Scientist: The target is a group-specific protein from Bacillales, possibly just one domain of it: MKNNIALQLPVYTNTHDAFPIPIGDKYDYWLPLAEGFLSKANAIEVHCWNEEKEISEELVTLHKEAFQVEKEENLTIFKGSKTTAITEYLLNDFASENGRFKWFTVNFLMDEETLFHSGHWATELFMPNLSDEEIEFIKSVIPEGTNLHIY

The starting design is a nanobody of 122 residues: QVQLQESGGGLVQAGGSLRLSCAASGNIFSSNIMGWYRQAPGKEREFVASIYREGITNYADSVKGRFTISRDNAKNTVYLQMNSLKPEDTAVYYCAVGPYLGPGSLEFVLYWGQGTQVTVSS

Backbone model:
């Protein structure tokens, strides 16, 4: 039986940018989902657009020793082991002052295998190899109108 | 349901070039990532390249510098420009869509194309 979830939150964008914002302007699903999967992980990967300088500089400034930093043409990629400090940061400090989610991509890994993928500033999520209990949990925390594919 | 239709495969001499295309129809559930995998006879299917809707690319080490992935979001079409082709590039090339495409990610692919044969002769 296949046990993966790919999901897409109901979102809107403002007229002049393509930043997807969850309907209701809230990320209430983030903490319960992220906490659940991060507890199983030993490594973390965060991707930030280079144009979002405040966000990438925050990761460098606050967590410099925790991450290997890979700069690409349009993205900066932060890879590192899970620590208590990074865990608290990702679970509690995910929104910037304007209320938008901070990170373009967040991956939680166990031994280089993806356990949890958040893309497009937490509006497109992927969780592989789930038990039935985990699938029911995910369904209980995601907002109404979420496009959900179990496969 | 999403259908992926590849084109552009064929026979080419070593050192030559081919351009593969893959058009997606239907409601792409994971609109974020499109990509290509390949499978040579007797080998496991392997990741080749992927591209996010925003244009971010990822490549297998064996093709970096020789292959270029691109996409046309208005047409939901992904392209693979393959230059400096080698006999070891001979394979069936599969278009793929999923929430996560990369090395070791076969089981996470949501939709596969039917494949197009690329044959590179010496």
């Amino acid at each position: 039986m296949k046990n993966n979830i790919a999901l897409q939150l109901p979102v809107y964008t403002n007229t002049h940018d393509a930043f997807p914002i969850p309907i209701g302007d809230k990320y209430d699903y983030w903490l319960p989902l992220a906490e659940g999967f991060l507890s199983k992980a030993n490594a973390i990967e965060v991707h930030c657009w280079n144009e979002e300088k405040e966000i990438s500089e925050e990761l460098v400034t606050l967590h410099k020793e925790a991450f290997q930093v890979e700069k690409e043409e349009n993205l900066t990629i932060f890879k590192g082991s899970k620590t208590t400090a990074i865990t608290e940061y990702l679970l509690n400090d995910f929104a910037s002052e304007n209320g938008r989610f901070k990170w373009f991509t967040v991956n939680f890994l166990m031994d280089e295998e993806t356990l949890f993928h958040s893309g497009h500033w937490a509006t497109e999520l992927f969780m592989p190899n789930l038990s039935d209990e985990e699938i029911e949990f995910i369904k209980s925390v995601i907002p109404e109108g979420t496009n959900l594919h179990i496969y | 349901q999403v259908q992926l239709q590849e084109s552009g495969g064929g026979l080419v001499q070593a050192g030559g070039s081919l351009r593969l295309s893959c058009a997606a129809s239907g409601n792409i559930f994971s609109s974020n990532i499109m990509g290509w995998y390949r499978q040579a006879p007797g080998k496991e299917r392997e990741f080749v390249a992927s591209i996010y809707r925003e244009g971010i690319t990822n490549y297998a080490d064996s093709v970096k510098g020789r292959f270029t992935i691109s996409r046309d979001n208005a047409k939901n079409t992904v392209y693979l420009q393959m230059n400096s082709l080698k006999p070891e590039d001979t394979a069936v090339y599969y278009c793929a869509v999923g929430p996560y495409l990369g090395p070791g990610s076969l089981e996470f692919v949501l939709y596969w194309g039917q494949g197009t044969q690329v044959t590179v002769s010496s």

How does it sit on the target?

Colleague: The predictions give it no reliable position. All the structures and binding effects we discuss are computed, and none is measured. Residues are numbered sequentially along each chain, without an antibody scheme, and swaps always refer to the binder.

Scientist: What happens with Y100S/L110W, in the CDR3 loop? Neither old residue has a known partner.

Colleague: It is a predicted loss. One site gives up an aromatic ring and the other acquires one, but the binder remains unplaced, so contacts offer no explanation.

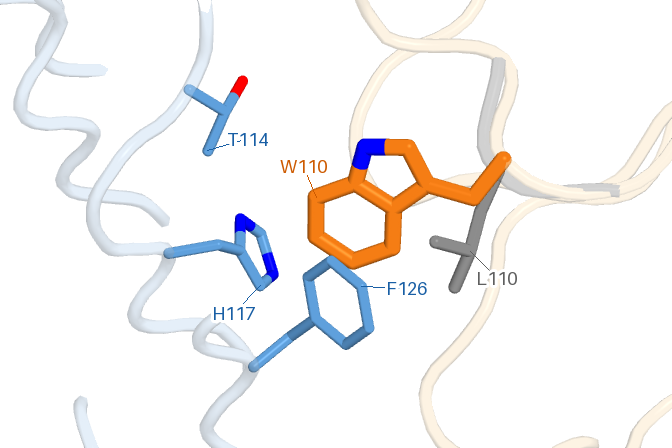
L110W near target T114, H117 and F126, with the old binder laid onto the new pose, the old side chain gray, the new one orange and target residues blue. The close-ups each come from a single predicted structure, whose polar contacts are dashed; the text follows the consensus of the predictions, so the two can differ.

Scientist: Back on the starting design, what about N32D/Y111L, at unplaced residues in CDR1 and CDR3?

Colleague: Predicted binding is about the same. Adding a negative charge and trading a ring for leucine leaves the pose unresolved.

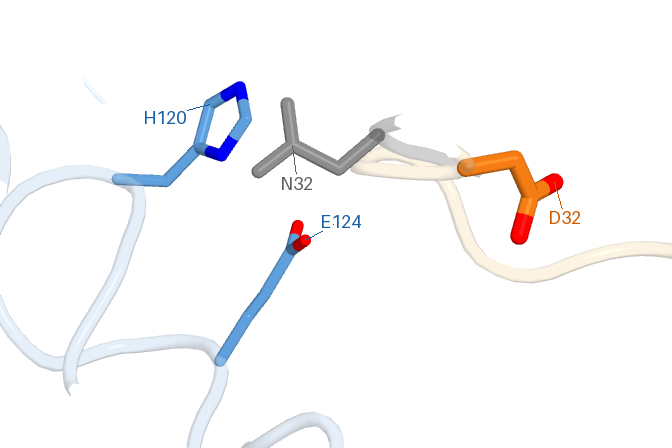
N32D, shown with target H120 and E124.

Scientist: And I56Y/L110H? That puts rings in place of aliphatic side chains in CDR2 and CDR3, again with no known contacts.

Colleague: The pair is expected to hurt. No dependable pose emerges to show why.

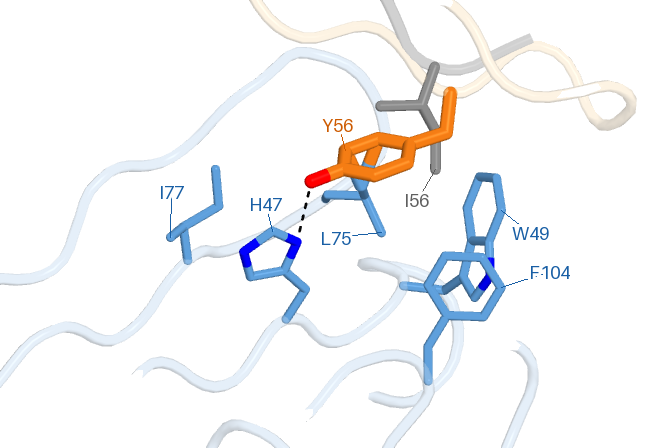
I56Y, shown with target H47, W49, L75, I77 and F104.

Scientist: F108I/L110K changes two hydrophobic CDR3 residues whose partners are unknown. How does it fare?

Colleague: It is a poorer predicted binder, still without a settled position. Losing nonpolar surface might matter, but that is a guess.

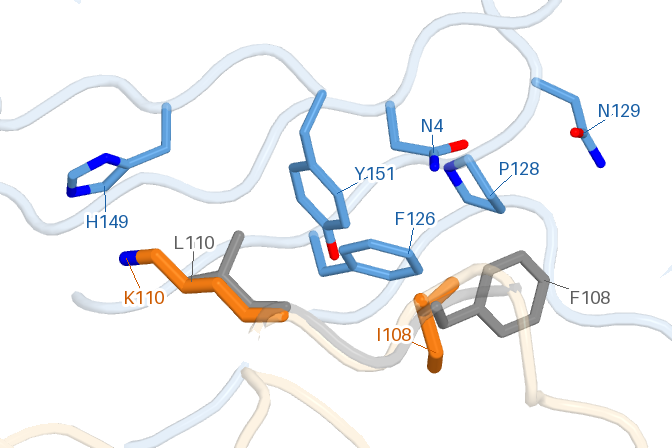
F108I/L110K, shown with target N4, F126, P128, N129, H149 and Y151.

Scientist: S30Y/F108L adds a ring to CDR1 and removes one from CDR3, at equally unplaced sites. Any difference?

Colleague: Little changes in the prediction, and the docking stays uncertain.

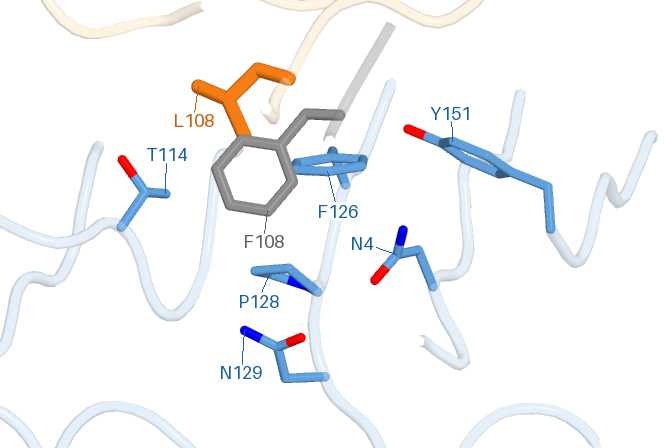
F108L, shown with target N4, T114, F126, P128, N129 and Y151.

Scientist: What about Y52R alone, in CDR2? The tyrosine has no assigned partner.

Colleague: That gives a predicted loss, for no visible reason, since the binder still lacks a trustworthy pose. We keep the starting design.

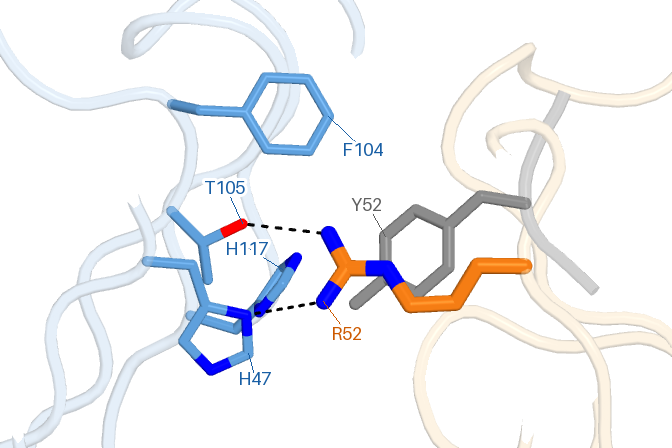
Y52R, shown with target H47, F104, T105 and H117.

Scientist: Y100I/V109A shrinks two CDR3 side chains, neither with known contacts. What follows?

Colleague: A large predicted gain, and this becomes the current lead. The binder now has a defined pose, with I100 against target T114, H117 and F126, while A109 only grazes target Y151. Smaller side chains may let the loop settle against the target's strands, though neither swap can take the credit alone.

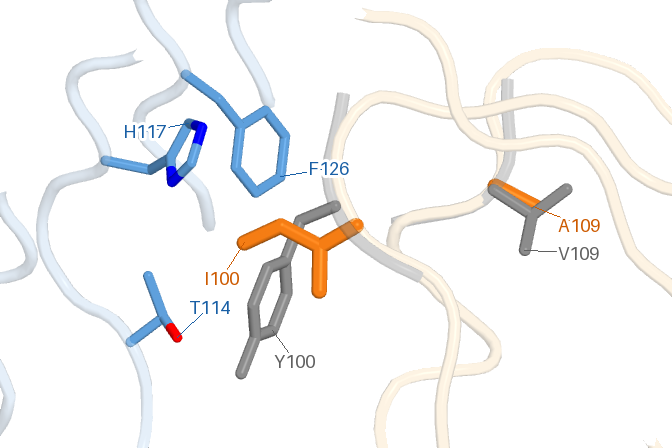
Y100I/V109A, shown with target T114, H117 and F126.

Scientist: On that lead, S30 in CDR1 hydrogen-bonds to target Q8 and E124, and P99 in CDR3 rests on target F126. What does S30T/P99Y do?

Colleague: It is expected to hurt badly, and the pose dissolves. Threonine keeps the hydroxyl but adds a branch, while tyrosine replaces a compact, rigid residue with a bulky one. Either could spoil a close fit.

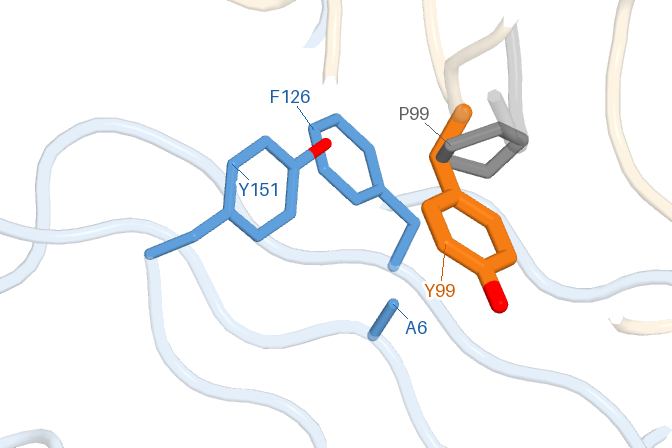
P99Y, shown with target A6, F126 and Y151.

Scientist: Suppose Y52R comes back, now on the current lead, where Y52 makes no lasting contact?

Colleague: This time it is a predicted gain, and it is carried forward. R52 hydrogen-bonds to target T105. The binder's E54 gives up a hydrogen bond to target H120 and leans on target L75. Binder S30 now lies against H120 and bonds to target E124 through its backbone instead of its side chain, while I100 leaves target H117. Arginine's long reach probably pays only once the binder is seated, which would explain the earlier loss.

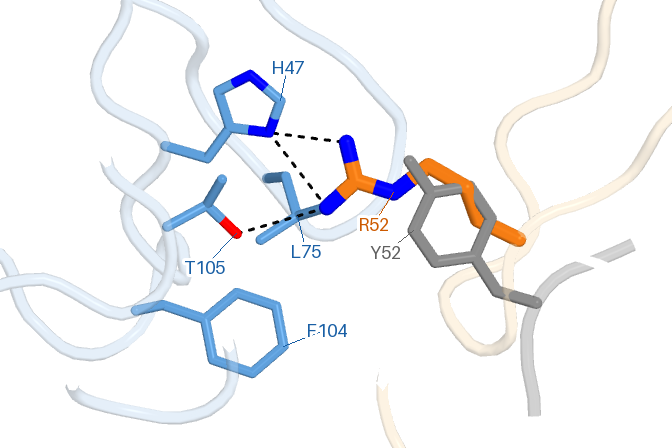
Y52R, shown with target H47, L75, F104 and T105.

Scientist: What about F29E/I56P? F29, in CDR1, lies across target A6, L7, Q8, E124, N147 and H149, and I56 touches target E72 and L75.

Colleague: That is a far poorer predicted binder, with no reliable pose. Glutamate would bring like charge beside target E124, and proline could distort CDR2, but their effects cannot be separated here.

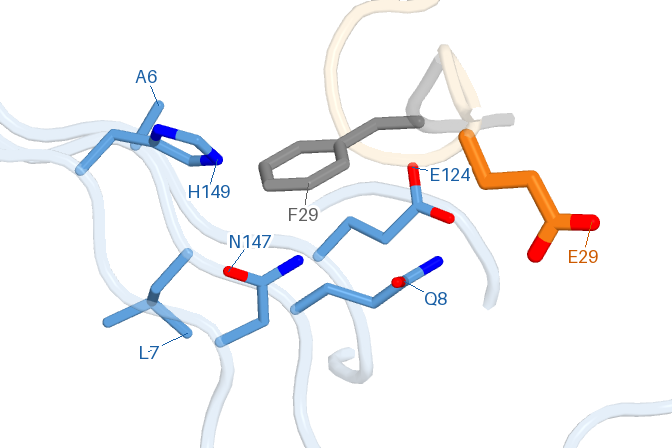
F29E, with the variant laid onto the earlier design's pose, shown with target A6, L7, Q8, E124, N147 and H149.

Scientist: In the lead, I100 meets target T114 and F126, and L110 meets target H149 and Y151. How about I100Y/L110F?

Colleague: The predicted loss is large, and the binder loses its defined position. Both sites may be too snug for rings. That fits tyrosine's presence at 100 in the unplaced starting design, although L110F could be responsible too.

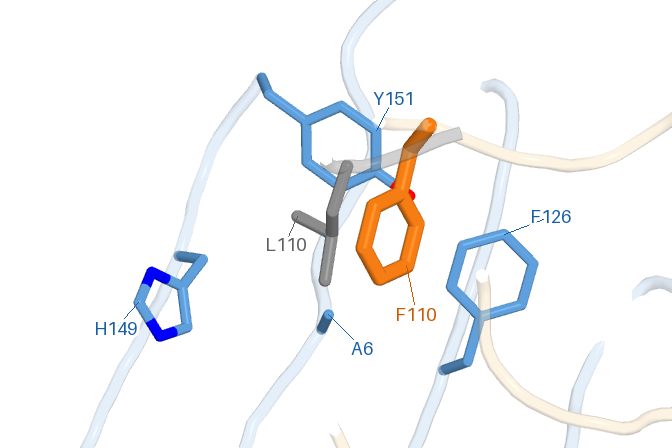
L110F, shown with target A6, F126, H149 and Y151.

Scientist: G104 in CDR3 has no persistent contact with the target. What does G104R do?

Colleague: It is expected to help, and joins the current lead. R104 forms a salt bridge with target E113. The long, positive side chain apparently reaches an acid that glycine cannot engage.

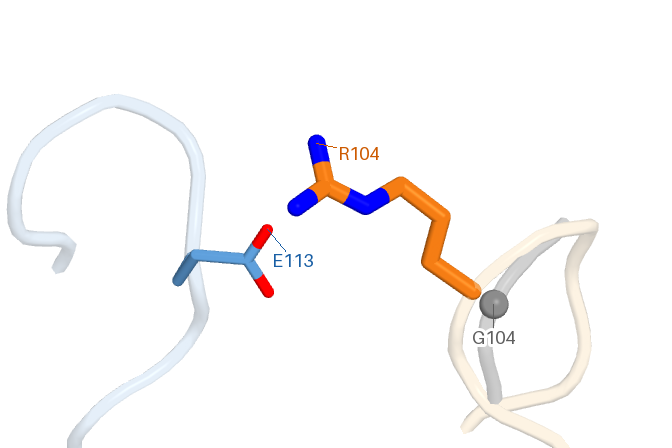
G104R, shown with target E113.

Scientist: And F108L by itself? F108 nestles against target N4, F126 and P128, and its backbone hydrogen-bonds to target Y151.

Colleague: It comes out a poorer predicted binder. Leucine keeps F126 and the backbone bond but loses N4 and P128. Binder E107 also loses its backbone bond to N4, though F29 picks up target N147. The broad ring seems to fill this site better, something the earlier unplaced design could not reveal.

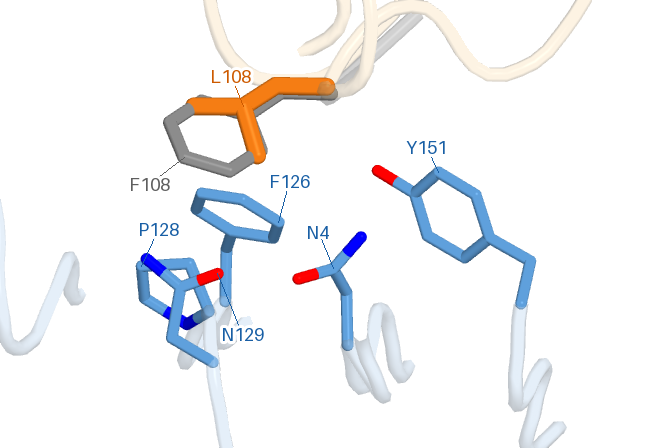
F108L, shown with target N4, F126, P128, N129 and Y151.

Scientist: Next door in the lead, E107 lies against target K2, forms a salt bridge with it, and bonds through its backbone to target N4. What about E107S?

Colleague: A large predicted loss, with the pose becoming uncertain. Serine cannot make that salt bridge, but without a pose I can't tell whether this is the cause.

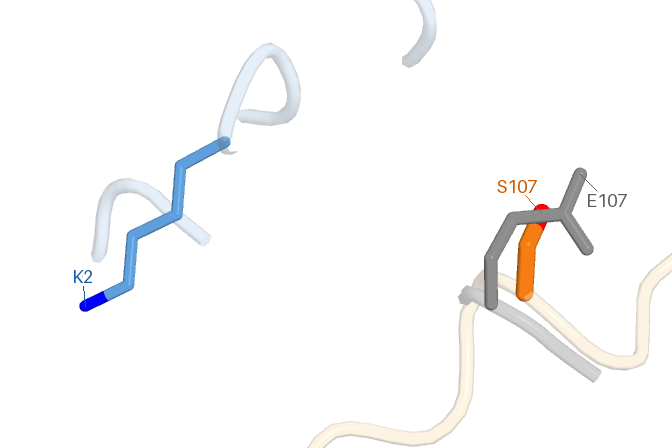
E107S, shown with target K2.

Scientist: What if it comes paired, as I56G/E107S? E107 has those same partners, and I56 now touches only target E72.

Colleague: This too is expected to hurt greatly, although a pose survives. G56 hardly reaches E72, and the backbone bond to target Y151 shifts from F108 to S107. F108 loses target N4, and I100 loses target F126. New contacts of F29 with F126, S30 with target E124 and R52 with E72 do not compensate. CDR3 seems to slip out of register.

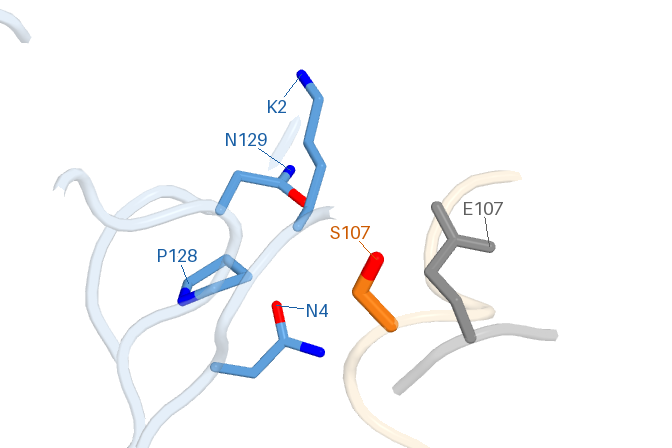
E107S, shown with target K2, N4, P128 and N129.

Scientist: Then N32F/E107G? N32 has no steady partner, while E107 holds target K2 and N4.

Colleague: The pair is a predicted gain and becomes the current lead. F32 settles on target A6, F29 adds target N147, and G107 keeps the backbone bond to N4. So the K2 salt bridge is dispensable, at least here. Glycine may allow a backbone shape that serine disfavors, or the new ring may offset a cost; neither swap appears alone.

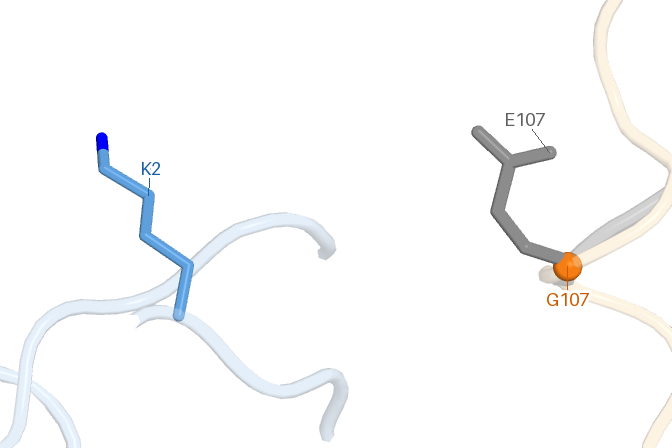
E107G, shown with target K2.

Scientist: What does I56L do, given that I56 still rests on target E72?

Colleague: Predicted binding is essentially unchanged, so the lead keeps isoleucine. L56 touches target E72 and I77, and E54 gains a backbone bond to target N74, but I100 loses target T114. These changes may cancel out.

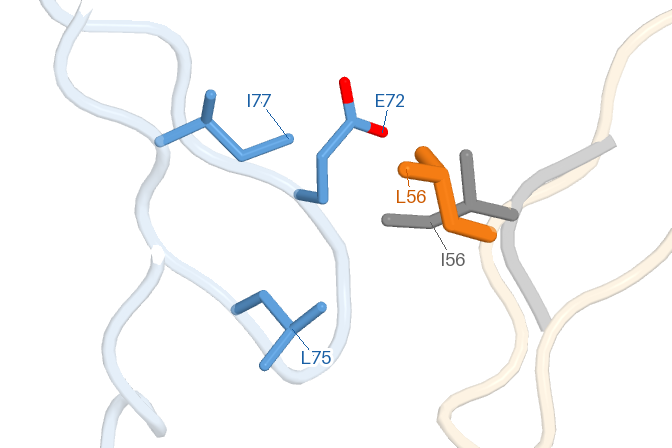
I56L, shown with target E72, L75 and I77.

Scientist: And F29I/I56L? I56 has that E72 contact, and F29 spans target A6, L7, Q8, E124, N147 and H149.

Colleague: That makes a much poorer predicted binder. I29 retains only Q8 and E124, while L56 and E54 gain the same contacts as with I56L alone. Since that swap is about neutral, F29I is the likely cause. Isoleucine is hydrophobic but apparently too small to cover the patch.

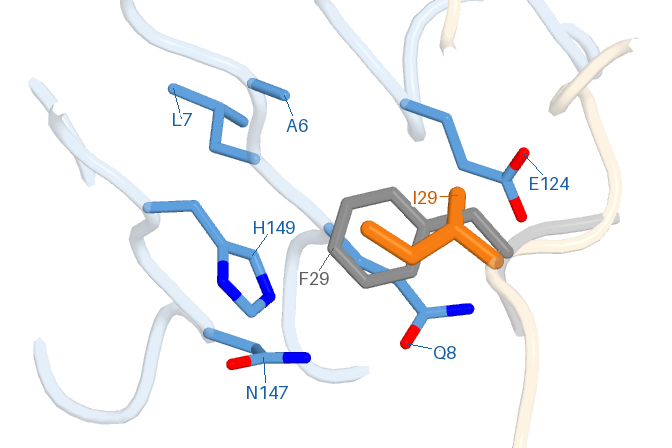
F29I, shown with target A6, L7, Q8, E124, N147 and H149.

Scientist: Which design is best overall?

Colleague: The one carrying N32F/Y52R/Y100I/G104R/E107G/V109A: QVQLQESGGGLVQAGGSLRLSCAASGNIFSSFIMGWYRQAPGKEREFVASIRREGITNYADSVKGRFTISRDNAKNTVYLQMNSLKPEDTAVYYCAVGPILGPRSLGFALYWGQGTQVTVSS

It is a far better predicted binder than the start, with a confidently modelled interface.

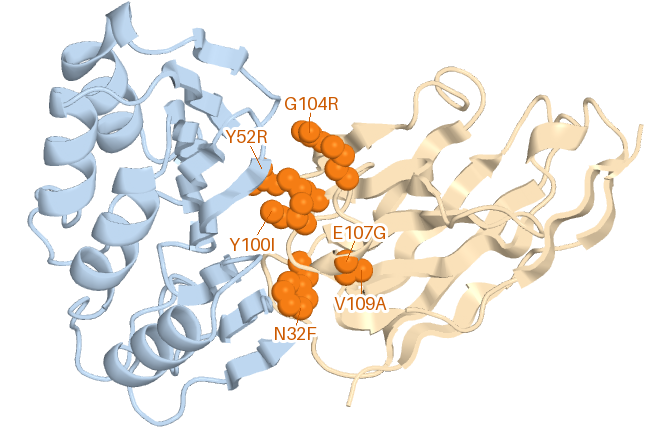
The whole final complex, with the target pale blue, the binder pale orange and the side chains that differ from the start as orange spheres.

Scientist: So what does this target want from a binder?

Colleague: The predictions favor nonpolar cover across its strands. Phenylalanines at binder 29 and 108 have the clearest support, one over the patch around target A6, Q8 and H149, the other against target N4, F126 and P128. Compact P99 and I100 also meet F126, L110 rests on target H149 and Y151, and F32 covers A6. Small residues at 107 and 109, glycine and alanine, are favored, though only within paired swaps.

Polar contacts surround this core. Binder R104 pairs with target E113, and R52 hydrogen-bonds to target H47 in the final model. Binder S30 and S31 bond to target E124, and the backbone at 107 and 108 bonds to N4 and Y151. Binder E54 lies against target W49, L75 and F104, while position 56 accepts isoleucine or leucine.

The predictions argue against shrinking the rings at 29 or 108 and against serine at 107. Less certainly, since these come only in pairs, they disfavor an acid at 29, glycine or proline at 56, and bulky rings at 99, 100 or 110.